# Substitutions in a minibinder against a Halorhabdus UpsA domain protein

The target is the universal stress protein A (UpsA) domain protein from Halorhabdus.

Target sequence: MERGLFVVLEANETERELFREAAAYSAGHSAPLDVLRLVSPEDVESVDSVDVTSDIDRQDFVDPADHRFEAEVEAFIADAIDDPGDYDVRLEIAERGDRAEAVFDVAEDRGVDHVFLAGKRRSPTGKALFGDLTQEIILNFDGTITLSMD

Starting binder sequence: NPKAILVELIETAELEVGGFRFTITLKQKAKVKDEEELRRLAATNAYTMLMIVEQIIEHVEEKQQ

In silico complex, binder last:
Amino acid sequence: MERGLFVVLEANETERELFREAAAYSAGHSAPLDVLRLVSPEDVESVDSVDVTSDIDRQDFVDPADHRFEAEVEAFIADAIDDPGDYDVRLEIAERGDRAEAVFDVAEDRGVDHVFLAGKRRSPTGKALFGDLTQEIILNFDGTITLSMD
Amino acid sequence: NPKAILVELIETAELEVGGFRFTITLKQKAKVKDEEELRRLAATNAYTMLMIVEQIIEHVEEKQQ
């Protein structure tokens, strides 16, 4: 493992357990870990606009949406483990249909060779074993995937 | 007061298809009542990995056809 990528989706207990394992694995390999939060455009627009849309001069203002989502990821990490080691938080705005491409773009840009994500196993009645994002990552990521199932 | 056995099932498959390498690790924590339930869960997870591997092979072959 040279660089890991942990994908935060619902910030649930399965994801917290997987993060503890990913952080330990990253530390054992002396490899950095990127923590990616995917945010929909709708979620960005739903952030309290009093702090965002009233800005006239953008040079001196921090984007409240970025601050909120970053703080949520930091809280998730703090809830999961006391000493997470070396990590970087990344935010990507992506529509539902573009989430896998966002993951692949981050992975290529950062030199990620190991993706960690949680997924729910669907009732198998066809080829769709998991949700759309998880399925696309499994089929198209050229590297190592650790998938934690509910 | 269930007498559950806490287990973590871990499966890893490595495959090389069409010049690409894939490494898939599946993890599942579960509470099972007895050895029979553990065997059923393990069989389900083995089937899941088989289906993943078959889909990767089919997907890569379709892209190269």

Every structure and binding outcome here comes from a prediction, not a measurement.

## Step 1: F20V, T44I and N45L

Together, F20V, T44I and N45L are predicted to be deleterious relative to the starting design. Binder N45, on the helix, originally hydrogen-bonds to target R121, while F20 and T44 only graze target D142 and R121, respectively. Leucine's side chain cannot make that bond, which may contribute, but the variant's placement is too uncertain to tell.

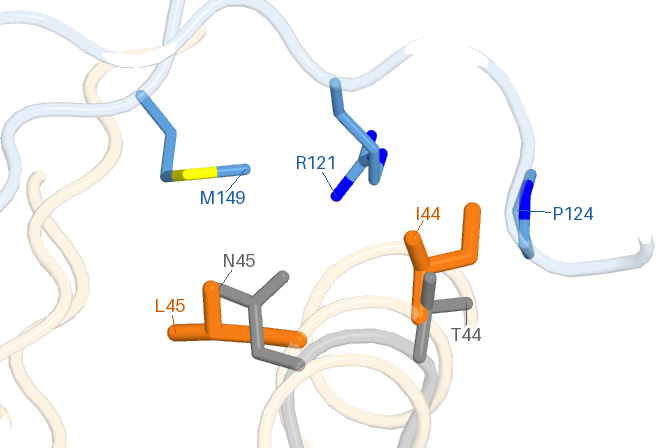
N45L and T44I are shown near target R121, P124 and M149, with old side chains gray, new ones orange and target residues blue. The close-ups each come from a single predicted structure, whose polar contacts are dashed; a bond that most other predictions lack is treated as absent in the text.

## Step 2: T25I and M51S

T25I with M51S gives a predicted gain and becomes the current lead. On the binder's second strand, I25 keeps the backbone hydrogen bonds to target I145 and L147 and still rests against T146. On the helix, S51 contacts target L129 as methionine did. Binder F22 also gains contact with target F141 and D142. Isoleucine, beta-branched like threonine, plausibly suits the strand, but either substitution could be responsible.

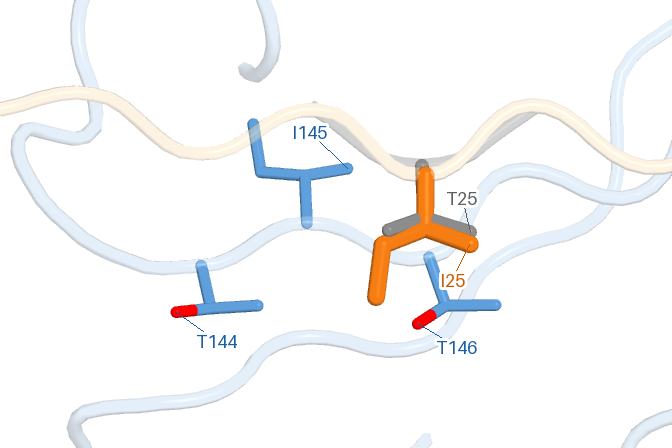
T25I is shown with target T144, I145 and T146.

## Step 3: T23L and Q55E

T23L and Q55E bring a large predicted loss. In the current lead, T23 pairs its backbone with target G143 and I145, and Q55 hydrogen-bonds to target Q135. The variant has no reliable bound model. Leucine may favor the strand less than threonine, and glutamate lacks glutamine's hydrogen-bond donor.

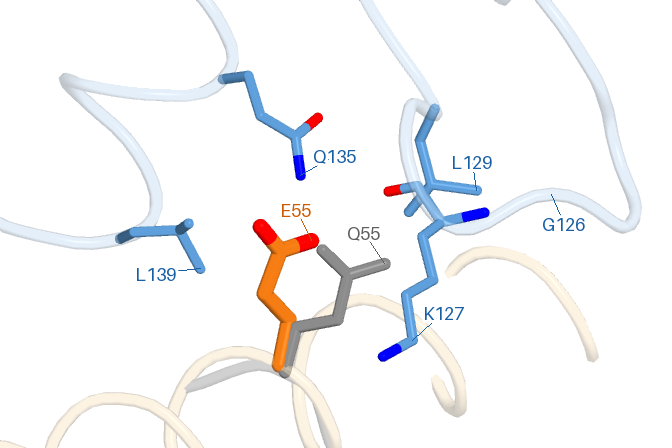
Q55E is overlaid on the earlier design's pose, near target K127, Q135 and L139.

## Step 4: K27R and K29M

The pair K27R and K29M is predicted to be strongly deleterious. Binder K27 forms a salt bridge with target E21 and backbone bonds with L147 and M149. Arginine keeps the bridge but loses the M149 bond, and binder T23 loses its bond to target G143. Position 29 only brushes target E17 before and after. The strand pairing seems to loosen at both ends, despite the conserved charge at 27.

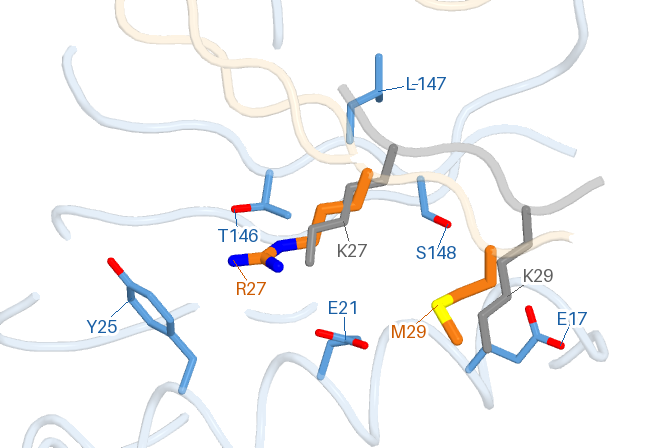
K27R and K29M are shown with target E17, E21, T146 and L147.

## Step 5: K27H and Y47R

A large predicted loss follows K27H and Y47R. Binder H27 retains the backbone bonds and touches target E21, but this shorter, mostly uncharged side chain makes no salt bridge. On the helix, Y47 lay against target T125, whereas R47 finds no steady partner. Either missing interaction could matter.

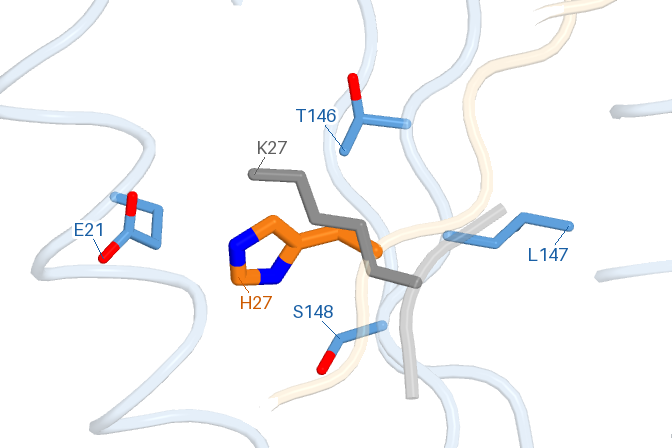
K27H is shown beside target E21, T146, L147 and S148.

## Step 6: I24T and R39K

I24T plus R39K is predicted to be beneficial, and both join the current lead. Binder T24 makes less contact with target I145 than isoleucine did, and position 39 has no steady target contact either way. Elsewhere, binder R21 gains a backbone hydrogen bond to target D142 and binder I52 meets target I138, while binder F22 leaves D142. A small repositioning may help, but the substituted residues' own contacts do not explain the gain.

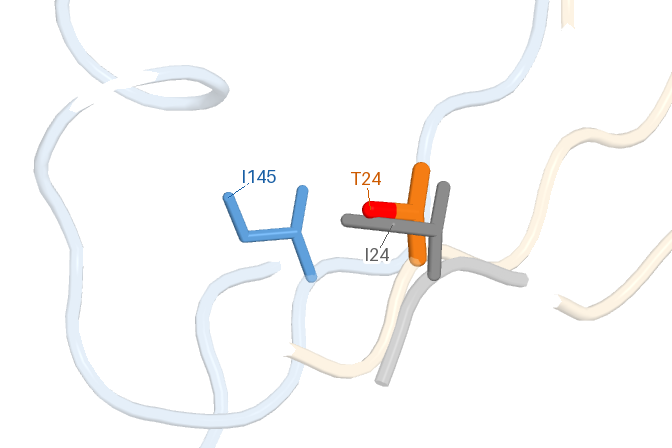
I24T is shown next to target I145.

## Step 7: L26N, Q55V and H59M

Combining L26N, Q55V and H59M produces a large predicted loss. Binder L26 normally sits against the nonpolar target residues L147 and M149, probably a poor setting for asparagine. Binder Q55 hydrogen-bonds to target G126 and Q135, and binder H59 to target N140; the nonpolar replacements are ill suited to those roles. With no dependable model of the complex, the three effects cannot be separated.

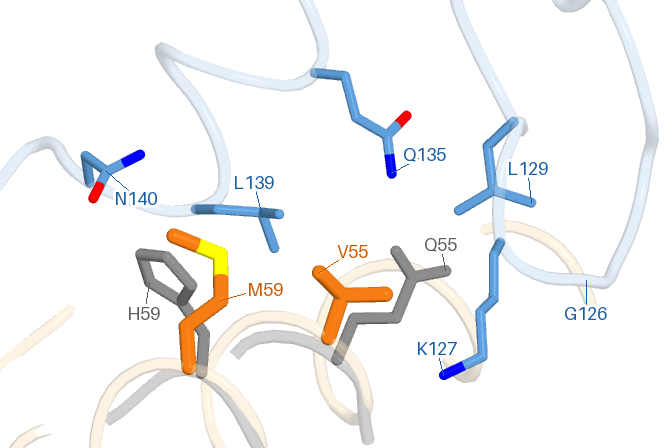
Q55V and H59M are overlaid on the earlier design's pose, near target G126, Q135, L139 and N140.

## Step 8: K27I and I56V

K27I and I56V are predicted to be strongly deleterious. Isoleucine cannot replace binder K27's salt bridge to target E21, and valine shortens a helix side chain that rests on target L139. Both are plausible costs, although the variant cannot be placed with confidence.

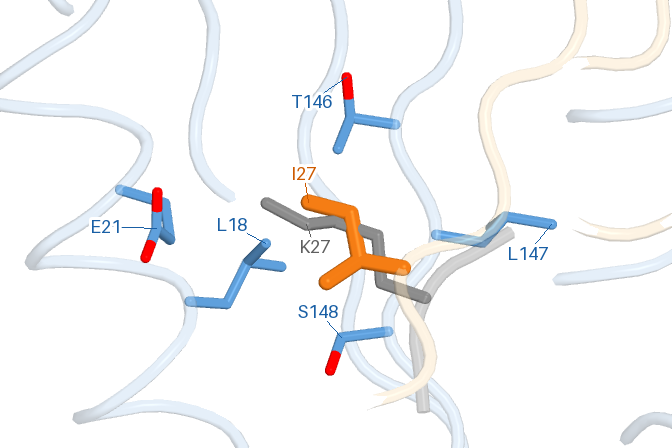
K27I is shown with target L18, E21 and T146.

## Step 9: F22K and A30R

For F22K with A30R, the result is a predicted loss. Binder K22 trades phenylalanine's packing against target F141 for hydrogen bonds to the L139 and F141 backbones and a salt bridge with D142. Binder R30 just reaches target D150, where alanine had no steady contact. Meanwhile, binder R21 loses its bonds to target D142 and G143, and binder Q28 its bond to D150. Those losses may outweigh the lysine's new contacts.

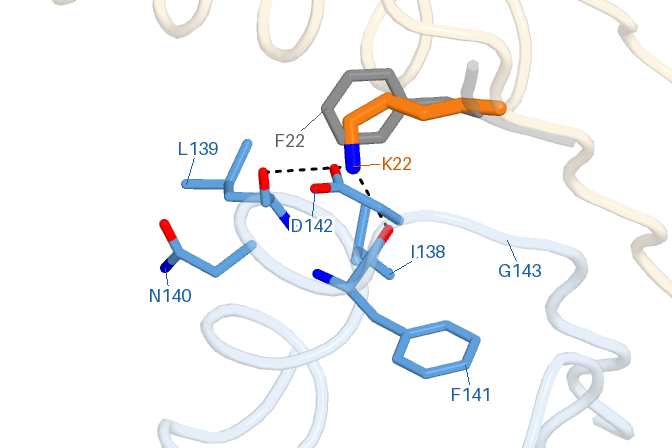
F22K is shown with target L139, F141 and D142.

## Step 10: E8K, R40E and I56V

The set E8K, R40E and I56V gives a large predicted loss. On the binder's first strand, K8 turns a like-charge encounter with target E21 into a salt bridge, while position 40 still lacks a steady contact. However, V56 only skims target I138 and L139, and binder R21, T48 and Q55 each lose an interaction. Thinner helix packing is one possible cause.

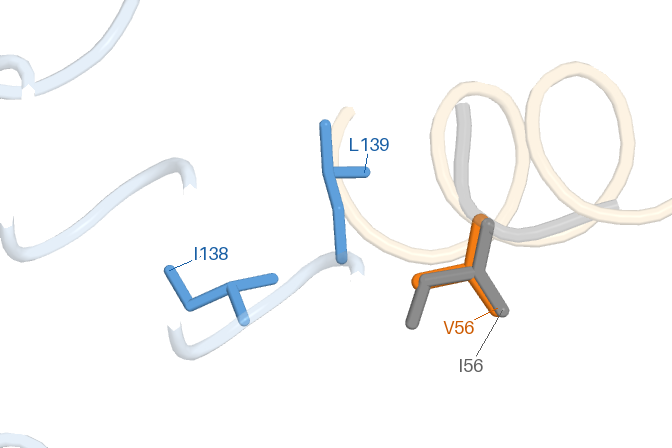
I56V is shown beside target I138 and L139.

## Step 11: E14P, K27I and I56V

E14P, K27I and I56V together are predicted to be strongly deleterious. As in step 8, no trustworthy bound arrangement emerges, and the contacts with target E21 and L139 are presumably compromised. Binder E14 has no steady target contact. Proline could disturb its strand, but the other two substitutions already give a large predicted loss without it.

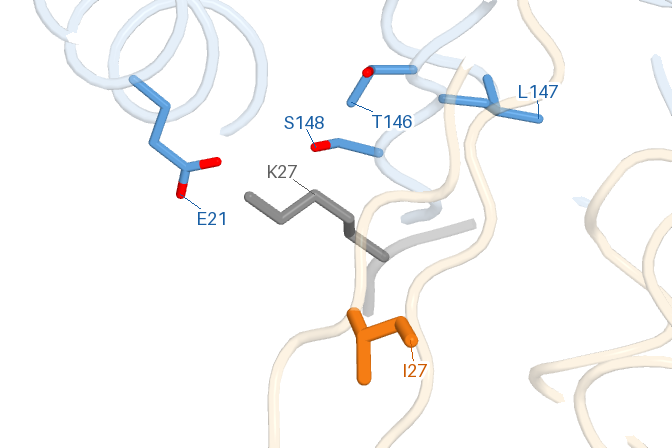
K27I is overlaid on the earlier design's pose, near target E21, T146 and S148.

## Step 12: E8K and T44E

Pairing E8K with T44E leads to a predicted loss. Binder K8 again bridges to target E21, and E44 adds a salt bridge to target R121 while keeping threonine's contact with P124. Farther along the helix, binder Q55 and E58 lose their hold on target K127, and Q55 its bond to G126. The new charge pairs may not make up for poorer contact with this loop.

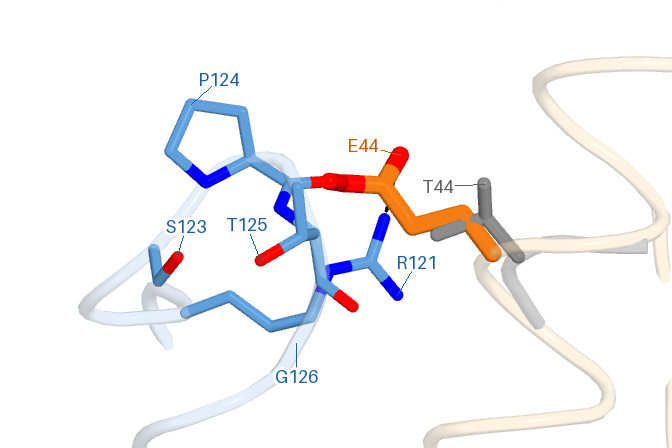
T44E is shown with target R121, P124 and G126.

## Step 13: E8L and L26F

E8L and L26F cause a large predicted loss. Binder L8 removes a negative charge near target E21, while F26 puts a bulky ring where leucine fits against target L147 and M149. Crowding is a reasonable guess, but the modelled placement is too uncertain to confirm it.

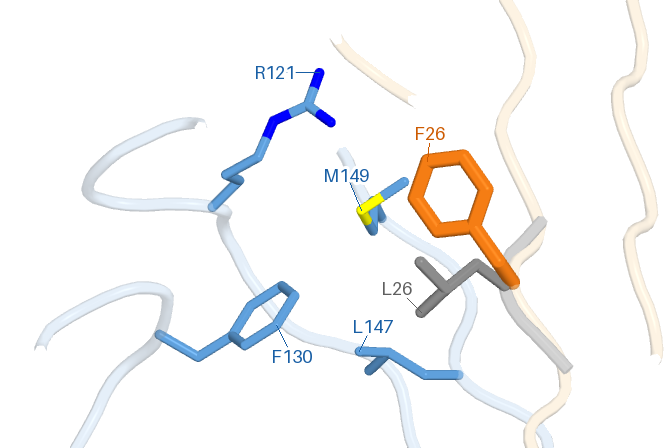
L26F is overlaid on the earlier design's pose, near target F130, L147 and M149.

## Step 14: K27H and K29Y

K27H with K29Y is predicted to be strongly deleterious. In the current lead, K27 and K29 form salt bridges with E21 and E17, respectively, on a target helix. The variant has no convincing bound model, possibly because neither replacement offers this acidic patch a dependable positive charge.

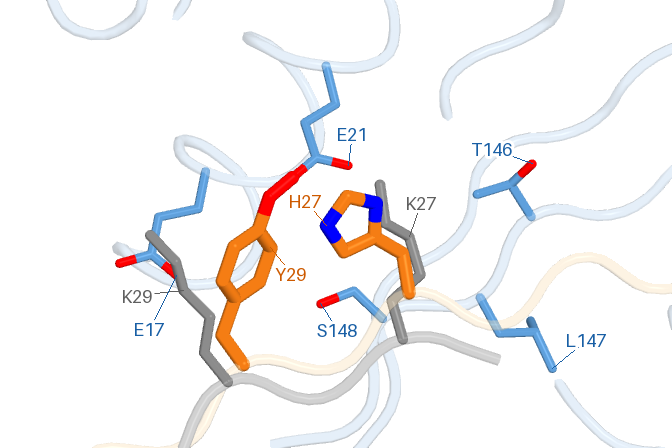
K27H and K29Y are shown with target E17, E21 and T146.

## Step 15: E8D and Q55S

A predicted loss accompanies E8D and Q55S. Binder D8 leaves a negative charge near target E21, as before. Binder S55 only grazes target L139, giving up glutamine's bonds to G126 and Q135 and its packing against K127. Serine is polar but probably too short for this position.

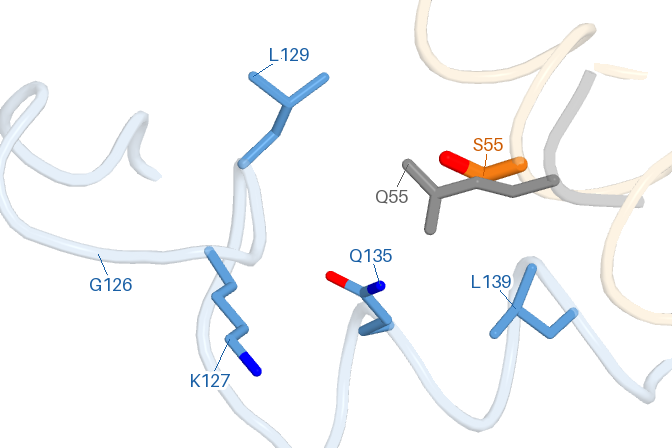
Q55S is shown with target G126, K127, Q135 and L139.

## Step 16: F20G and T44S

F20G and T44S yield a large predicted loss. Binder G20 gives up phenylalanine's contact with target D142, and S44 exchanges packing against target P124 for a glancing contact with R121. Binder L26 and Q28 also lose contacts with target L147, M149 and D150. Glycine's flexibility may unsettle the second strand, though its effect is not isolated.

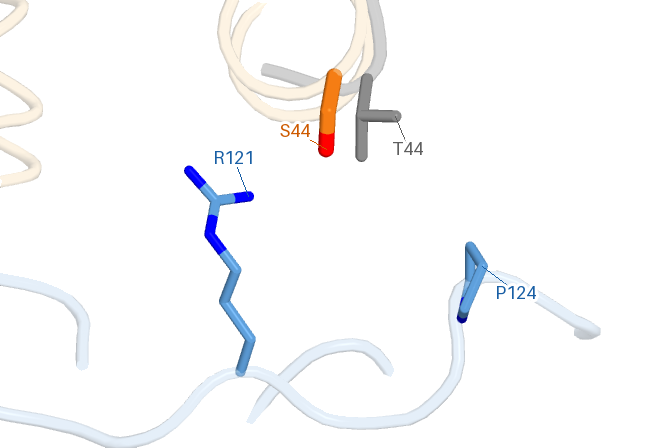
T44S is shown beside target R121 and P124.

## Step 17: F20V, F22K and K29R

F20V, F22K and K29R are predicted to be beneficial, and all three enter the current lead. Binder V20 has less contact with target D142 than phenylalanine had, while K22 bridges to D142 and bonds to the target's L139 and F141 backbones. Binder R29 keeps the salt bridge with target E17 and adds packing there. Binder Y47 gains contacts with target R121 and G126, although binder R21 and N45 lose hydrogen bonds.

F20V and F22K each appeared earlier in a predicted loss, with K22 making these same contacts. Their value may depend on their companions, or K29R may supply the gain.

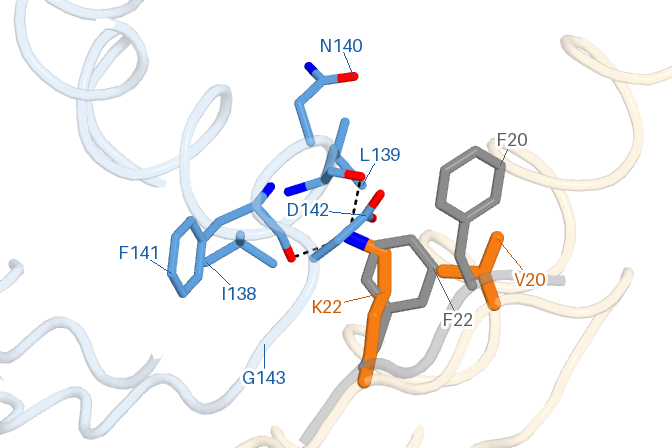
F22K and F20V are shown with target L139, F141, D142 and G143.

## The final design and what this target wants

The step 17 design is the best overall, with a large predicted gain over the start. It carries F20V, F22K, I24T, T25I, K29R, R39K and M51S.

Final binder sequence: NPKAILVELIETAELEVGGVRKTTILKQRAKVKDEEELKRLAATNAYTMLSIVEQIIEHVEEKQQ

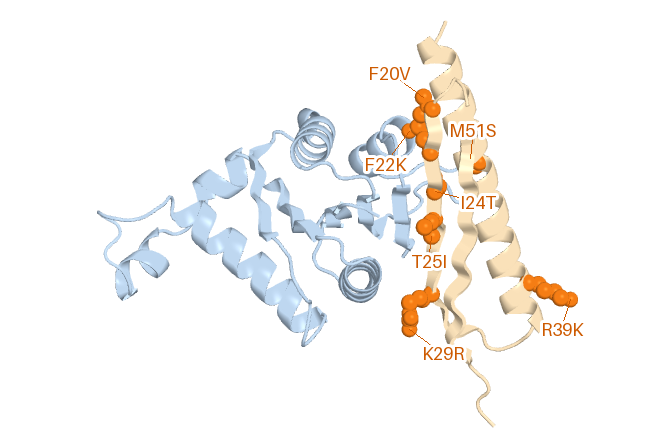
The final complex is shown with the target pale blue, the binder pale orange and side chains that differ from the start as orange spheres.

The predictions favor a binder strand whose positions 23, 25 and 27 pair with the target backbone from G143 to M149. The preferred strand has beta-branched residues at 23 to 25 and leucine at 26, against target L147 and M149. Positive side chains meet the target's acidic residues: lysine at 27 for E21, arginine or lysine at 29 for E17 and, in the final combination, lysine at 22 for D142.

On the binder helix, the predictions favor tyrosine at 47 and small polar residues at 48 and 51 against the target loop spanning R121 to A128. Isoleucines at 52 and 56 cover target F130 and I138, while glutamine at 55 and histidine at 59 hydrogen-bond to target Q135 and N140.

Substitutions always come in groups here, so the warnings about single positions are tentative. Every variant replacing binder L26, K27, T44, Q55 or I56 shows a predicted loss, as do those putting glycine or proline into a strand. The predictions also disfavor adding salt bridges at binder positions 8 or 44 when existing strand or loop contacts are lost along the way.